# Designing a minibinder against a bacterial cupin protein

An arginine stood out on one strand of the target, a bacterial cupin domain-containing protein, because it offered a binder both a charged side chain and a backbone available for hydrogen bonding.

Target sequence: MKAPDNAPKGVIPFDHARVVRYAEASRFLWGDEKSGRVADVIYGRNEKIGTLIYKLKPGGFFRSSDTWKSIYDQHRYYYVVQGELTVQDPESGDIAVATTGQAIHWRGAKWHFGYNFTSQEAIVLDWYAPQERPPQVSEIEFGATKPRFERGIPGRSEYLGRWPDALIESRKEAHRSGGISTLTLADALHFVHGETHPVRESIFVSSQELTAGVVSLGASARSEDRSHPSDKVIFNLTGRLHVYLPQTFDWFELDPWDLLYLPPGTPHQYWNYTAGLVTFAFMVVPSYA

Starting minibinder, 89 residues: SFVQELDAQGGNWVHVELSEGWQAIVFPRSRRIVVIDPDGDEYLYEYTPESDALVAELTDMVSGIDDISRIEPVVDELLERNPLVARRR

Modelled complex:
């Protein structure tokens, strides 16, 4: 799917350590009446990683139309900042639902339709990393999708009458194939560190392609030095975050919904100078360590 | 193209596809608007600080996913208030 040939292709480039504030991000109204419309707030990208948030009105959606195709050669990580999001792969029949603080992830190019089945505006952090395109992805039309659970015996789902075993197996299969699946804090891998004041790091996904999660800093907490051989983005969720770069003596301050990009090999520390909790989302591409 | 030149200067932008294949792209850093017709011809406008409030309103409407029928009149007003300074095929 592409914008018209003359459309801006540049956003703030991710080529040095920097903050991109929410007000500085670009705005793009994606889609048409048939595909549905999404308001994108585009922070930046480079060849390895891209960052935006998008918004869906209550009852809004995005699918595909003749002009707007919701499929890209990318690994995708959606983190729900506000509200609820339903994502459907119309080719496979996979469906995932995430609420505030949960994420949806899939590997590789997949058709993905999104829906806001609530009375609140949905706000979703959308992080992506490029993928080598698979040889073929089927073209689809509206209404061609069949629900996975309705295959087989007429009037019955392969899951109905076999709950919960059939549901569990369906979710395991989606996960194994890199399909659309929901990630929750309860199922994340957790680390607690910070000898004087606690820092909790929660990894929602760690694969060959990306690692993403959430960090919480208690009042006055700071992390140890860390560095990744990889591009990193930090999206602030709650409180005022400071990030210190000990190699260059730079300090960055993020308010909620501000983004920080860090290039590979950048030593950094998280700091919470406030009396309240600071939380933020992060992603590294490809390797955490 | 004007879009490519302005895009290369950096900064944020607001992009909306209008009815009948027209597009509007606002570059607030340089106070420029590029309008693109269905054939791809570009029309470059300059605006002054007096139009900053209307540009802010447009930005909010795009972010709020307002109907094109509500967005288009705001773009039209920006173009009526401000000079066309160049055209490119």
């Amino acid at each position: 799917m592409k914008a018209p040939d003359n459309a801006p292709k540049g956003v703030i480039p991710f080529d040095h350590a920097r903050v991109v504030r929410y007000a500085e991000a670009s705005r793009f109204l994606w889609g048409d009446e048939k595909s549905g419309r999404v308001a994108d707030v585009i922070y930046g990208r480079n060849e390895k990683i891209g960052t935006l948030i998008y918004k869906l009105k209550p009852g809004g959606f995005f699918r595909s139309s003749d002009t707007w195709k919701s499929i890209y050669d990318q690994h995708r990580y959606y983190y729900v900042v506000q509200g609820e999001l339903t994502v459907q792969d119309p080719e496979s029949g996979d469906i995932a639902v995430a609420t505030t603080g949960q994420a949806i992830h899939w590997r590789g190019a997949k058709w993905h339709f999104g829906y806001n089945f609530t009375s609140q505006e949905a706000i979703v952090l959308d992080w992506y990393a490029p993928q080598e395109r698979p040889p073929q992805v089927s073209e689809i039309e509206f209404g061609a999708t069949k629900p996975r659970f309705e295959r087989g015996i007429p009037g019955r789902s392969e899951y109905l009458g076999r709950w919960p075993d059939a549901l569990i197996e369906s979710r395991k299969e989606a996960h194994r194939s890199g399909g659309i699946s929901t990630l929750t804090l309860a199922d994340a891998l957790h680390f607690v560190h910070g000898e004087t004041h606690p820092v909790r790091e929660s990894i929602f996904v760690s694969s060959q392609e990306l690692t993403a999660g959430v960090v919480s800093l208690g009042a006055s907490a700071r992390s140890e030095d860390r560095s990744h051989p990889s591009d990193k983005v930090i999206f602030n969720l709650t409180g005022r975050l400071h990030v210190y770069l000990p190699q260059t003596f730079d300090w960055f301050e993020l308010d909620p919904w501000d983004l920080l990009y860090l290039p590979p090999g950048t030593p950094h520390q998280y700091w919470n100078y406030t009396a309240g909790l600071v939380t933020f989302a992060f992603m590294v591409v490809p390797s955490y360590a | 193209s004007f879009v490519q030149e302005l895009d290369a200067q950096g900064g944020n932008w607001v992009h909306v596809e209008l009815s009948e294949g027209w597009q509007a792209i606002v570059f607030p850093r340089s106070r420029r608007i590029v309008v693109i017709d269905p054939d791809g011809d570009e029309y470059l406008y300059e605006y002054t600080p007096e139009s900053d409030a209307l540009v802010a309103e447009l930005t909010d409407m795009v972010s709020g996913i307002d109907d094109i029928s509500r967005i288009e009149p705001v773009v039209d007003e920006l173009l009526e208030r401000n000079p066309l300074v160049a055209r490119r095929r």

That arginine was Arg27. The binder's first strand paired with the backbone of target Arg27 and Leu29, while its first helix met the target loop around Pro8. Each step tested one change to the parent sequence, meaning the best design so far. All structures and binding effects described here were predicted by a model, and none is an experimental result.

## 1. Ile25 to Trp

Binder Ile25, in the second strand, rested against target Pro8. With Trp in its place, predicted affinity fell sharply, and the change was dropped. The variant could not be placed reliably on the target, so crowding by the large indole ring was only a possible explanation.

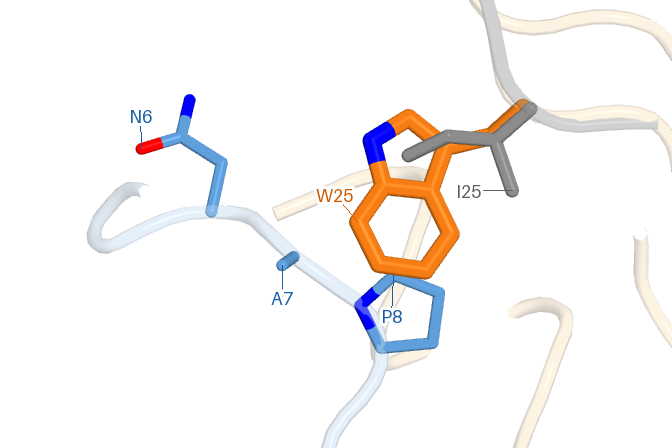
Ile25 to Trp, with the variant laid onto the earlier design's pose, showing the old side chain in gray, the new one in orange and target Asn6, Ala7 and Pro8 in blue. Dashes in these pictures mark polar contacts in a single prediction; the text goes by what most predictions agree on, which may be fewer bonds.

## 2. Glu17 to Met

Glu17, in the binder's first strand, only grazed target Trp68. Changing it to Met gave a far better predicted binder, which became the parent sequence.

Met17 packed against target Phe28 and Trp68, and its backbone formed hydrogen bonds with target Leu29 and Arg37. A flexible, nonpolar side chain probably suited this aromatic patch better than a carboxylate, which is costly to remove from water, and let the strands pair further.

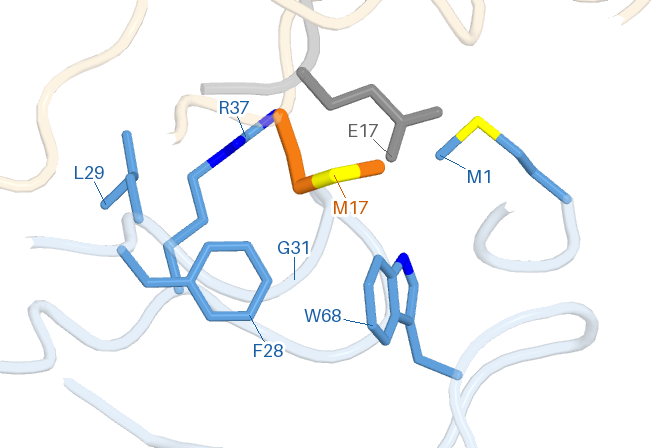
Glu17 to Met, with target Phe28, Leu29, Arg37 and Trp68.

## 3. Asp7 to Ser

From the binder's first helix, Asp7 touched target Pro8 and Lys9 and hydrogen-bonded to the backbone of Lys9 and Gly10. Computed binding went down with Ser, so Asp stayed.

Ser7 hardly reached target Gly10, and binder Trp13 lost its hydrogen bond to that residue. Serine was probably too short to replace a carboxylate holding the target loop.

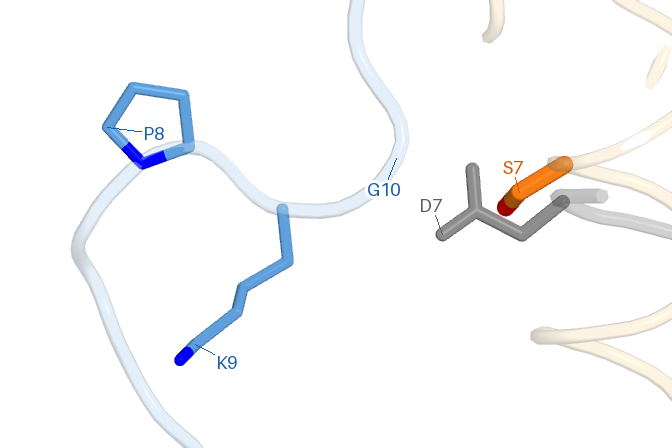
Asp7 to Ser, beside target Pro8, Lys9 and Gly10.

## 4. Asn12 to Pro

Binder Asn12 lay against target Ser26, in the loop leading into the binder's first strand. The predicted effect of Pro was positive, and the change was carried forward.

Pro12 only brushed target Glu24, Ala25 and Ser26, although binder Met17 gained a contact with target Pro4. Proline restricts the backbone, so it may have helped by steadying the entrance to the strand.

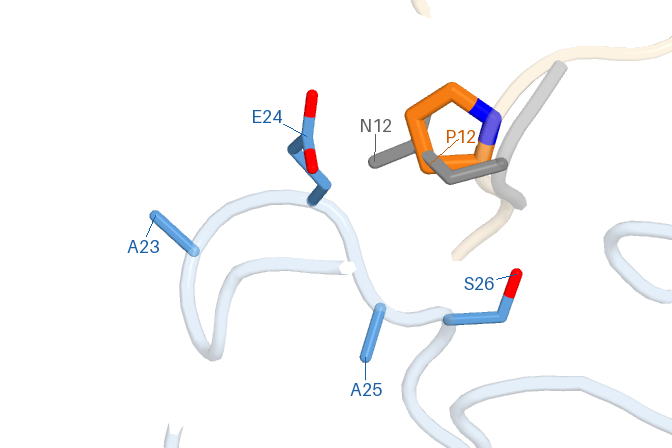
Asn12 to Pro, near target Glu24, Ala25 and Ser26.

## 5. Asp7 to Ser, with Pro12 present

In the new parent sequence, binder Asp7 still touched target Pro8 and bonded to the backbone of Lys9 and Gly10. This time predicted affinity decreased greatly with Ser, and Asp was again retained.

Ser7 contacted target Gly10 but made neither hydrogen bond, and binder Val3 shifted from target Pro8 to Lys9. Losses in both backgrounds suggested that those bonds mattered.

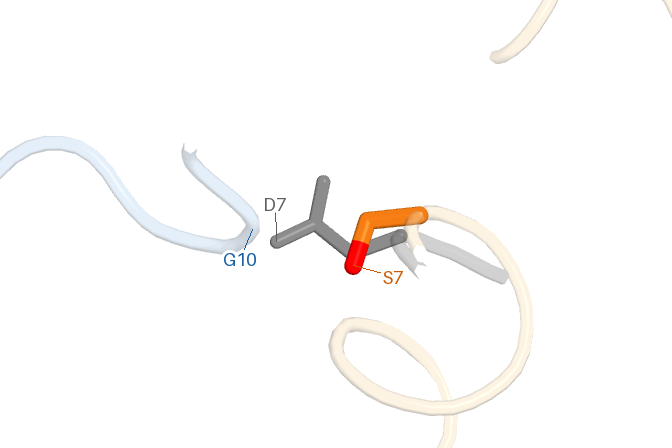
Asp7 to Ser beside target Gly10, with the old binder laid onto the new pose.

## 6. Ile36 to Thr

Ile36, in the binder's third strand, leaned on target Asn6. The Thr variant was a much poorer predicted binder and was set aside. Thr36 kept only a faint contact with Asn6. Threonine branches like isoleucine but is smaller and more polar, so it probably packed less well here.

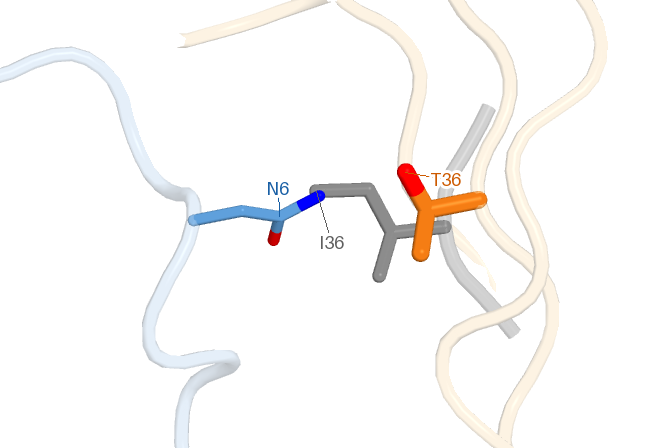
Ile36 to Thr, next to target Asn6.

## 7. Val14 to Trp

Binder Val14, in the first strand, made only marginal contact with target Arg27. Computed binding went down steeply with Trp, and Val was kept. No dependable model of the complex emerged to explain the loss, though such a bulky ring might have obstructed strand pairing.

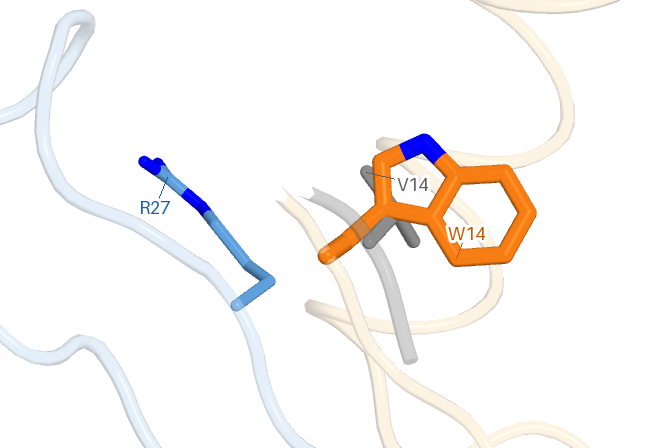
Val14 to Trp, with target Arg27.

## 8. Gln23 to Tyr

Gln23, in the binder's second strand, sat against target Pro4. Predicted affinity fell when Tyr replaced it, leaving the parent sequence unchanged.

Tyr23 still met Pro4, but binder Met17 lost its packing with target Pro4 and Phe28 and its backbone bond to Leu29. The ring may have preserved the local contact at a neighbour's expense.

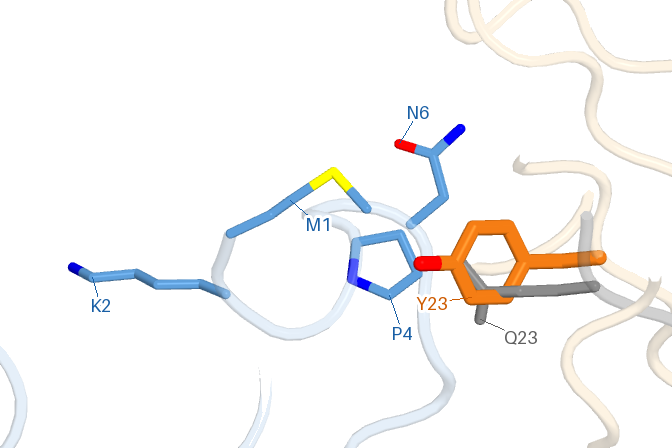
Gln23 to Tyr, among target Met1, Lys2, Pro4 and Asn6.

## 9. Met17 to Phe

Binder Met17 now nestled among target Pro4, Phe28, Trp30 and Trp68, with its backbone bonded to target Leu29 and Arg37. Phe had a strongly negative predicted effect and was not adopted.

Phe17 touched target Asn6, Phe28 and Trp68, but the backbone bonds and the contacts with Pro4 and Trp30 disappeared. Since Met outperformed both Glu and Phe, the position seemed to need flexibility as well as nonpolar character.

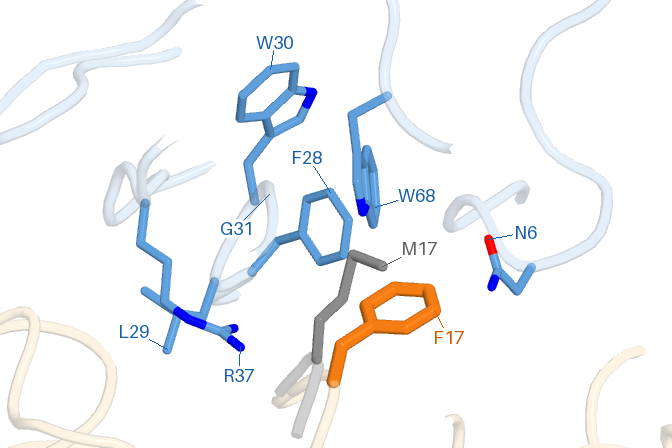
Met17 to Phe, with target Asn6, Phe28, Leu29, Trp30, Arg37 and Trp68.

## 10. Trp13 to Phe

Trp13, in the binder's first strand, packed against target Pro8, Ser26, Arg27, Phe28 and Ile42, and its side chain hydrogen-bonded to the backbone of target Gly10. Phe made this a far poorer predicted binder, so Trp remained.

Phe13 preserved the backbone bonds to target Ser26 and Arg27, but left Pro8, Phe28 and Ile42 for Lys9, Gly10 and Val11. Being smaller and lacking the indole NH, it apparently could not bridge the target's loop and strand as Trp had.

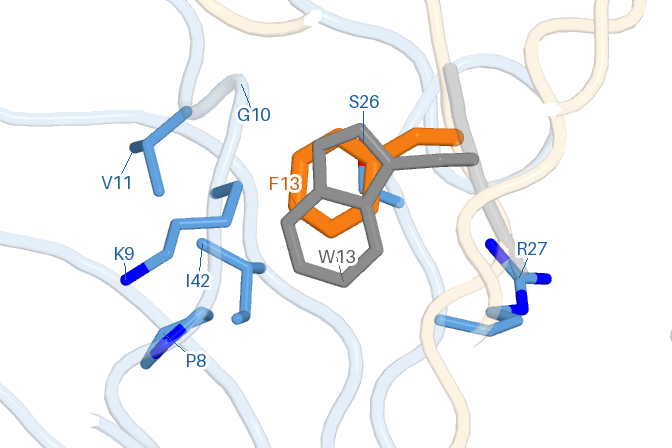
Trp13 to Phe, with target Pro8 through Val11, Ser26, Arg27 and Ile42.

## 11. Leu18 to Val

Binder Leu18, in the first strand, just skimmed target Arg37. On changing it to Val, predicted affinity decreased markedly, and the variant was discarded.

Val18 had no persistent target contact, while neighbouring Met17 lost its packing with target Pro4 and Phe28 and its backbone bond to Leu29. Leu18 may therefore have acted indirectly, by positioning the strand.

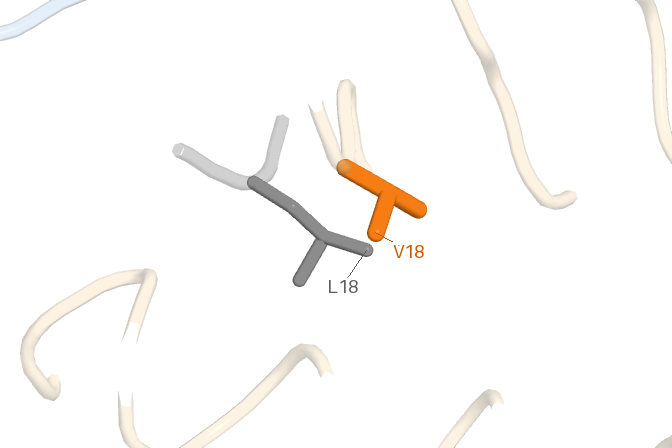
Leu18 to Val, with no target residue close enough to be drawn.

## 12. Ile65 to Phe

Ile65, in a binder loop, contacted target Ala39, Leu56 and Lys57. Computed binding was essentially unchanged with Phe, and the parent sequence kept Ile.

Phe65 additionally reached target Leu29, Arg37, Val38 and Lys55, and its backbone bonded to Lys57, but binder Val62 lost contact with target Leu29. The gains and the loss may have cancelled, a reminder that wider contact need not improve a design.

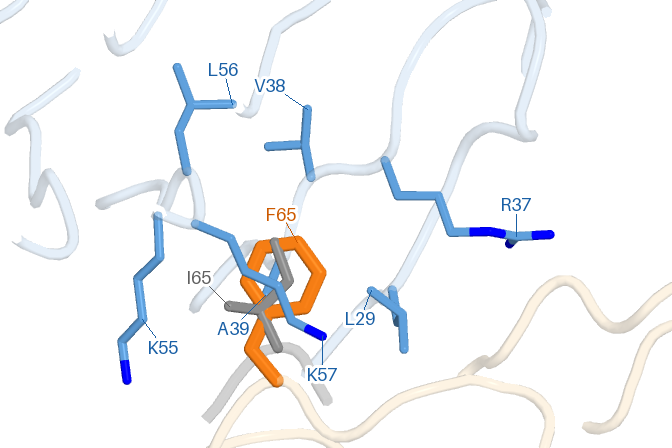
Ile65 to Phe, facing target Leu29, Arg37 through Ala39 and Lys55 through Lys57.

## 13. Leu18 to Ile

Binder Leu18, with its glancing contact to target Arg37, was next exchanged for its isomer Ile. Predicted affinity fell a long way, and Leu stayed.

Ile18 made no lasting contact with the target, and binder Met17 lost target Pro4, which hardly explained so large an effect. Both Ile and Val branch next to the backbone, so the position may have depended on leucine's shape.

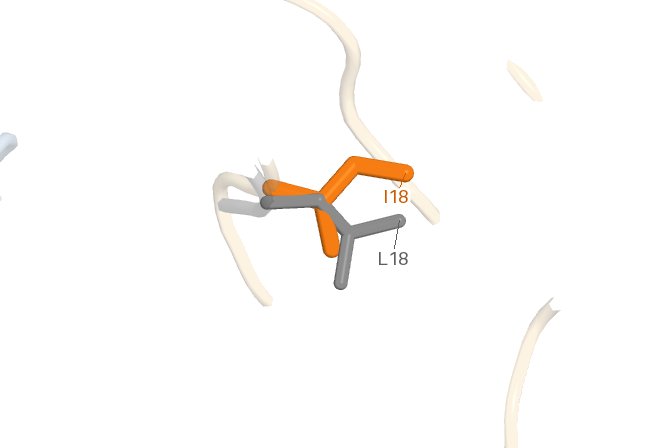
Leu18 to Ile, with no target residue near enough to appear.

## 14. Ile68 to Asn

Ile68, in the binder's third helix, lay against target Arg37. The predicted effect of Asn was large and negative, and the change was rejected.

Asn68 scarcely touched target Leu29 and Arg37. Target Leu29 also lost its packing with binder Val16 and its backbone bond to binder Met17. A polar amide probably unsettled the nonpolar packing beside the paired strands.

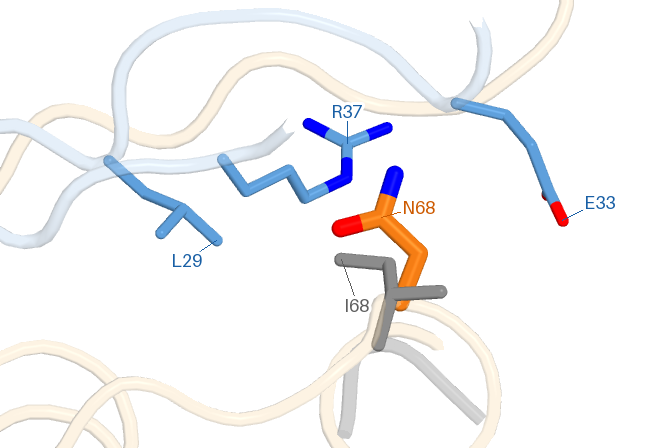
Ile68 to Asn, near target Leu29, Glu33 and Arg37.

## 15. Ser63 to Asp

Ser63, in the binder's second helix, hydrogen-bonded to target Arg27 and, through its backbone, to target Lys55. Predicted affinity rose with Asp, and the change was kept.

Asp63 formed salt bridges with both residues and a hydrogen bond to target Tyr22. Its negative charge probably complemented this basic patch better than a neutral hydroxyl had.

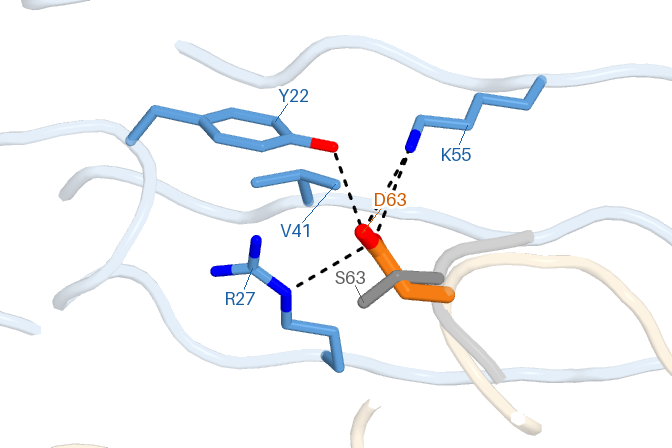
Ser63 to Asp, with target Tyr22, Arg27, Val41 and Lys55.

## The final design and what the target wanted

The best design combined Asn12 to Pro, Glu17 to Met and Ser63 to Asp. It was a far better predicted binder than the start, and its interface was modelled with confidence.

Final sequence: SFVQELDAQGGPWVHVMLSEGWQAIVFPRSRRIVVIDPDGDEYLYEYTPESDALVAELTDMVDGIDDISRIEPVVDELLERNPLVARRR

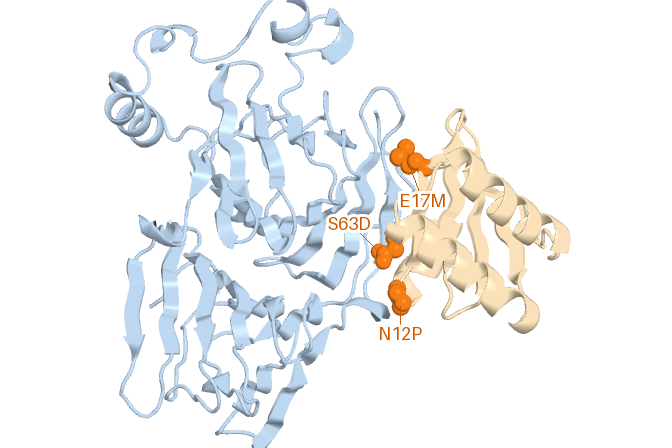
The whole final complex, with the target in pale blue, the binder in pale orange and the side chains that differ from the start as orange spheres.

The predictions favored a binder strand paired with target Arg27 and Leu29 through the backbone of Trp13, His15 and Met17. Binder position 13 suited a large aromatic ring able to donate a hydrogen bond, position 17 a flexible nonpolar chain against target Phe28 and Trp30, and position 12 a rigid proline. Carboxylates were favored where they had partners, with binder Asp7 at the target loop's backbone and Asp63 between target Arg27 and Lys55. Nonpolar binder residues Ile36 and Ile68 supplied flanking contacts, while position 65 accepted either Ile or Phe.

The predictions argued against the aromatic replacements tried at binder positions 14, 17, 23 and 25, smaller side chains at 7 and 13, and polar ones at 36 and 68. They also disfavored branching next to the backbone at position 18, even though Leu18 hardly touched the target.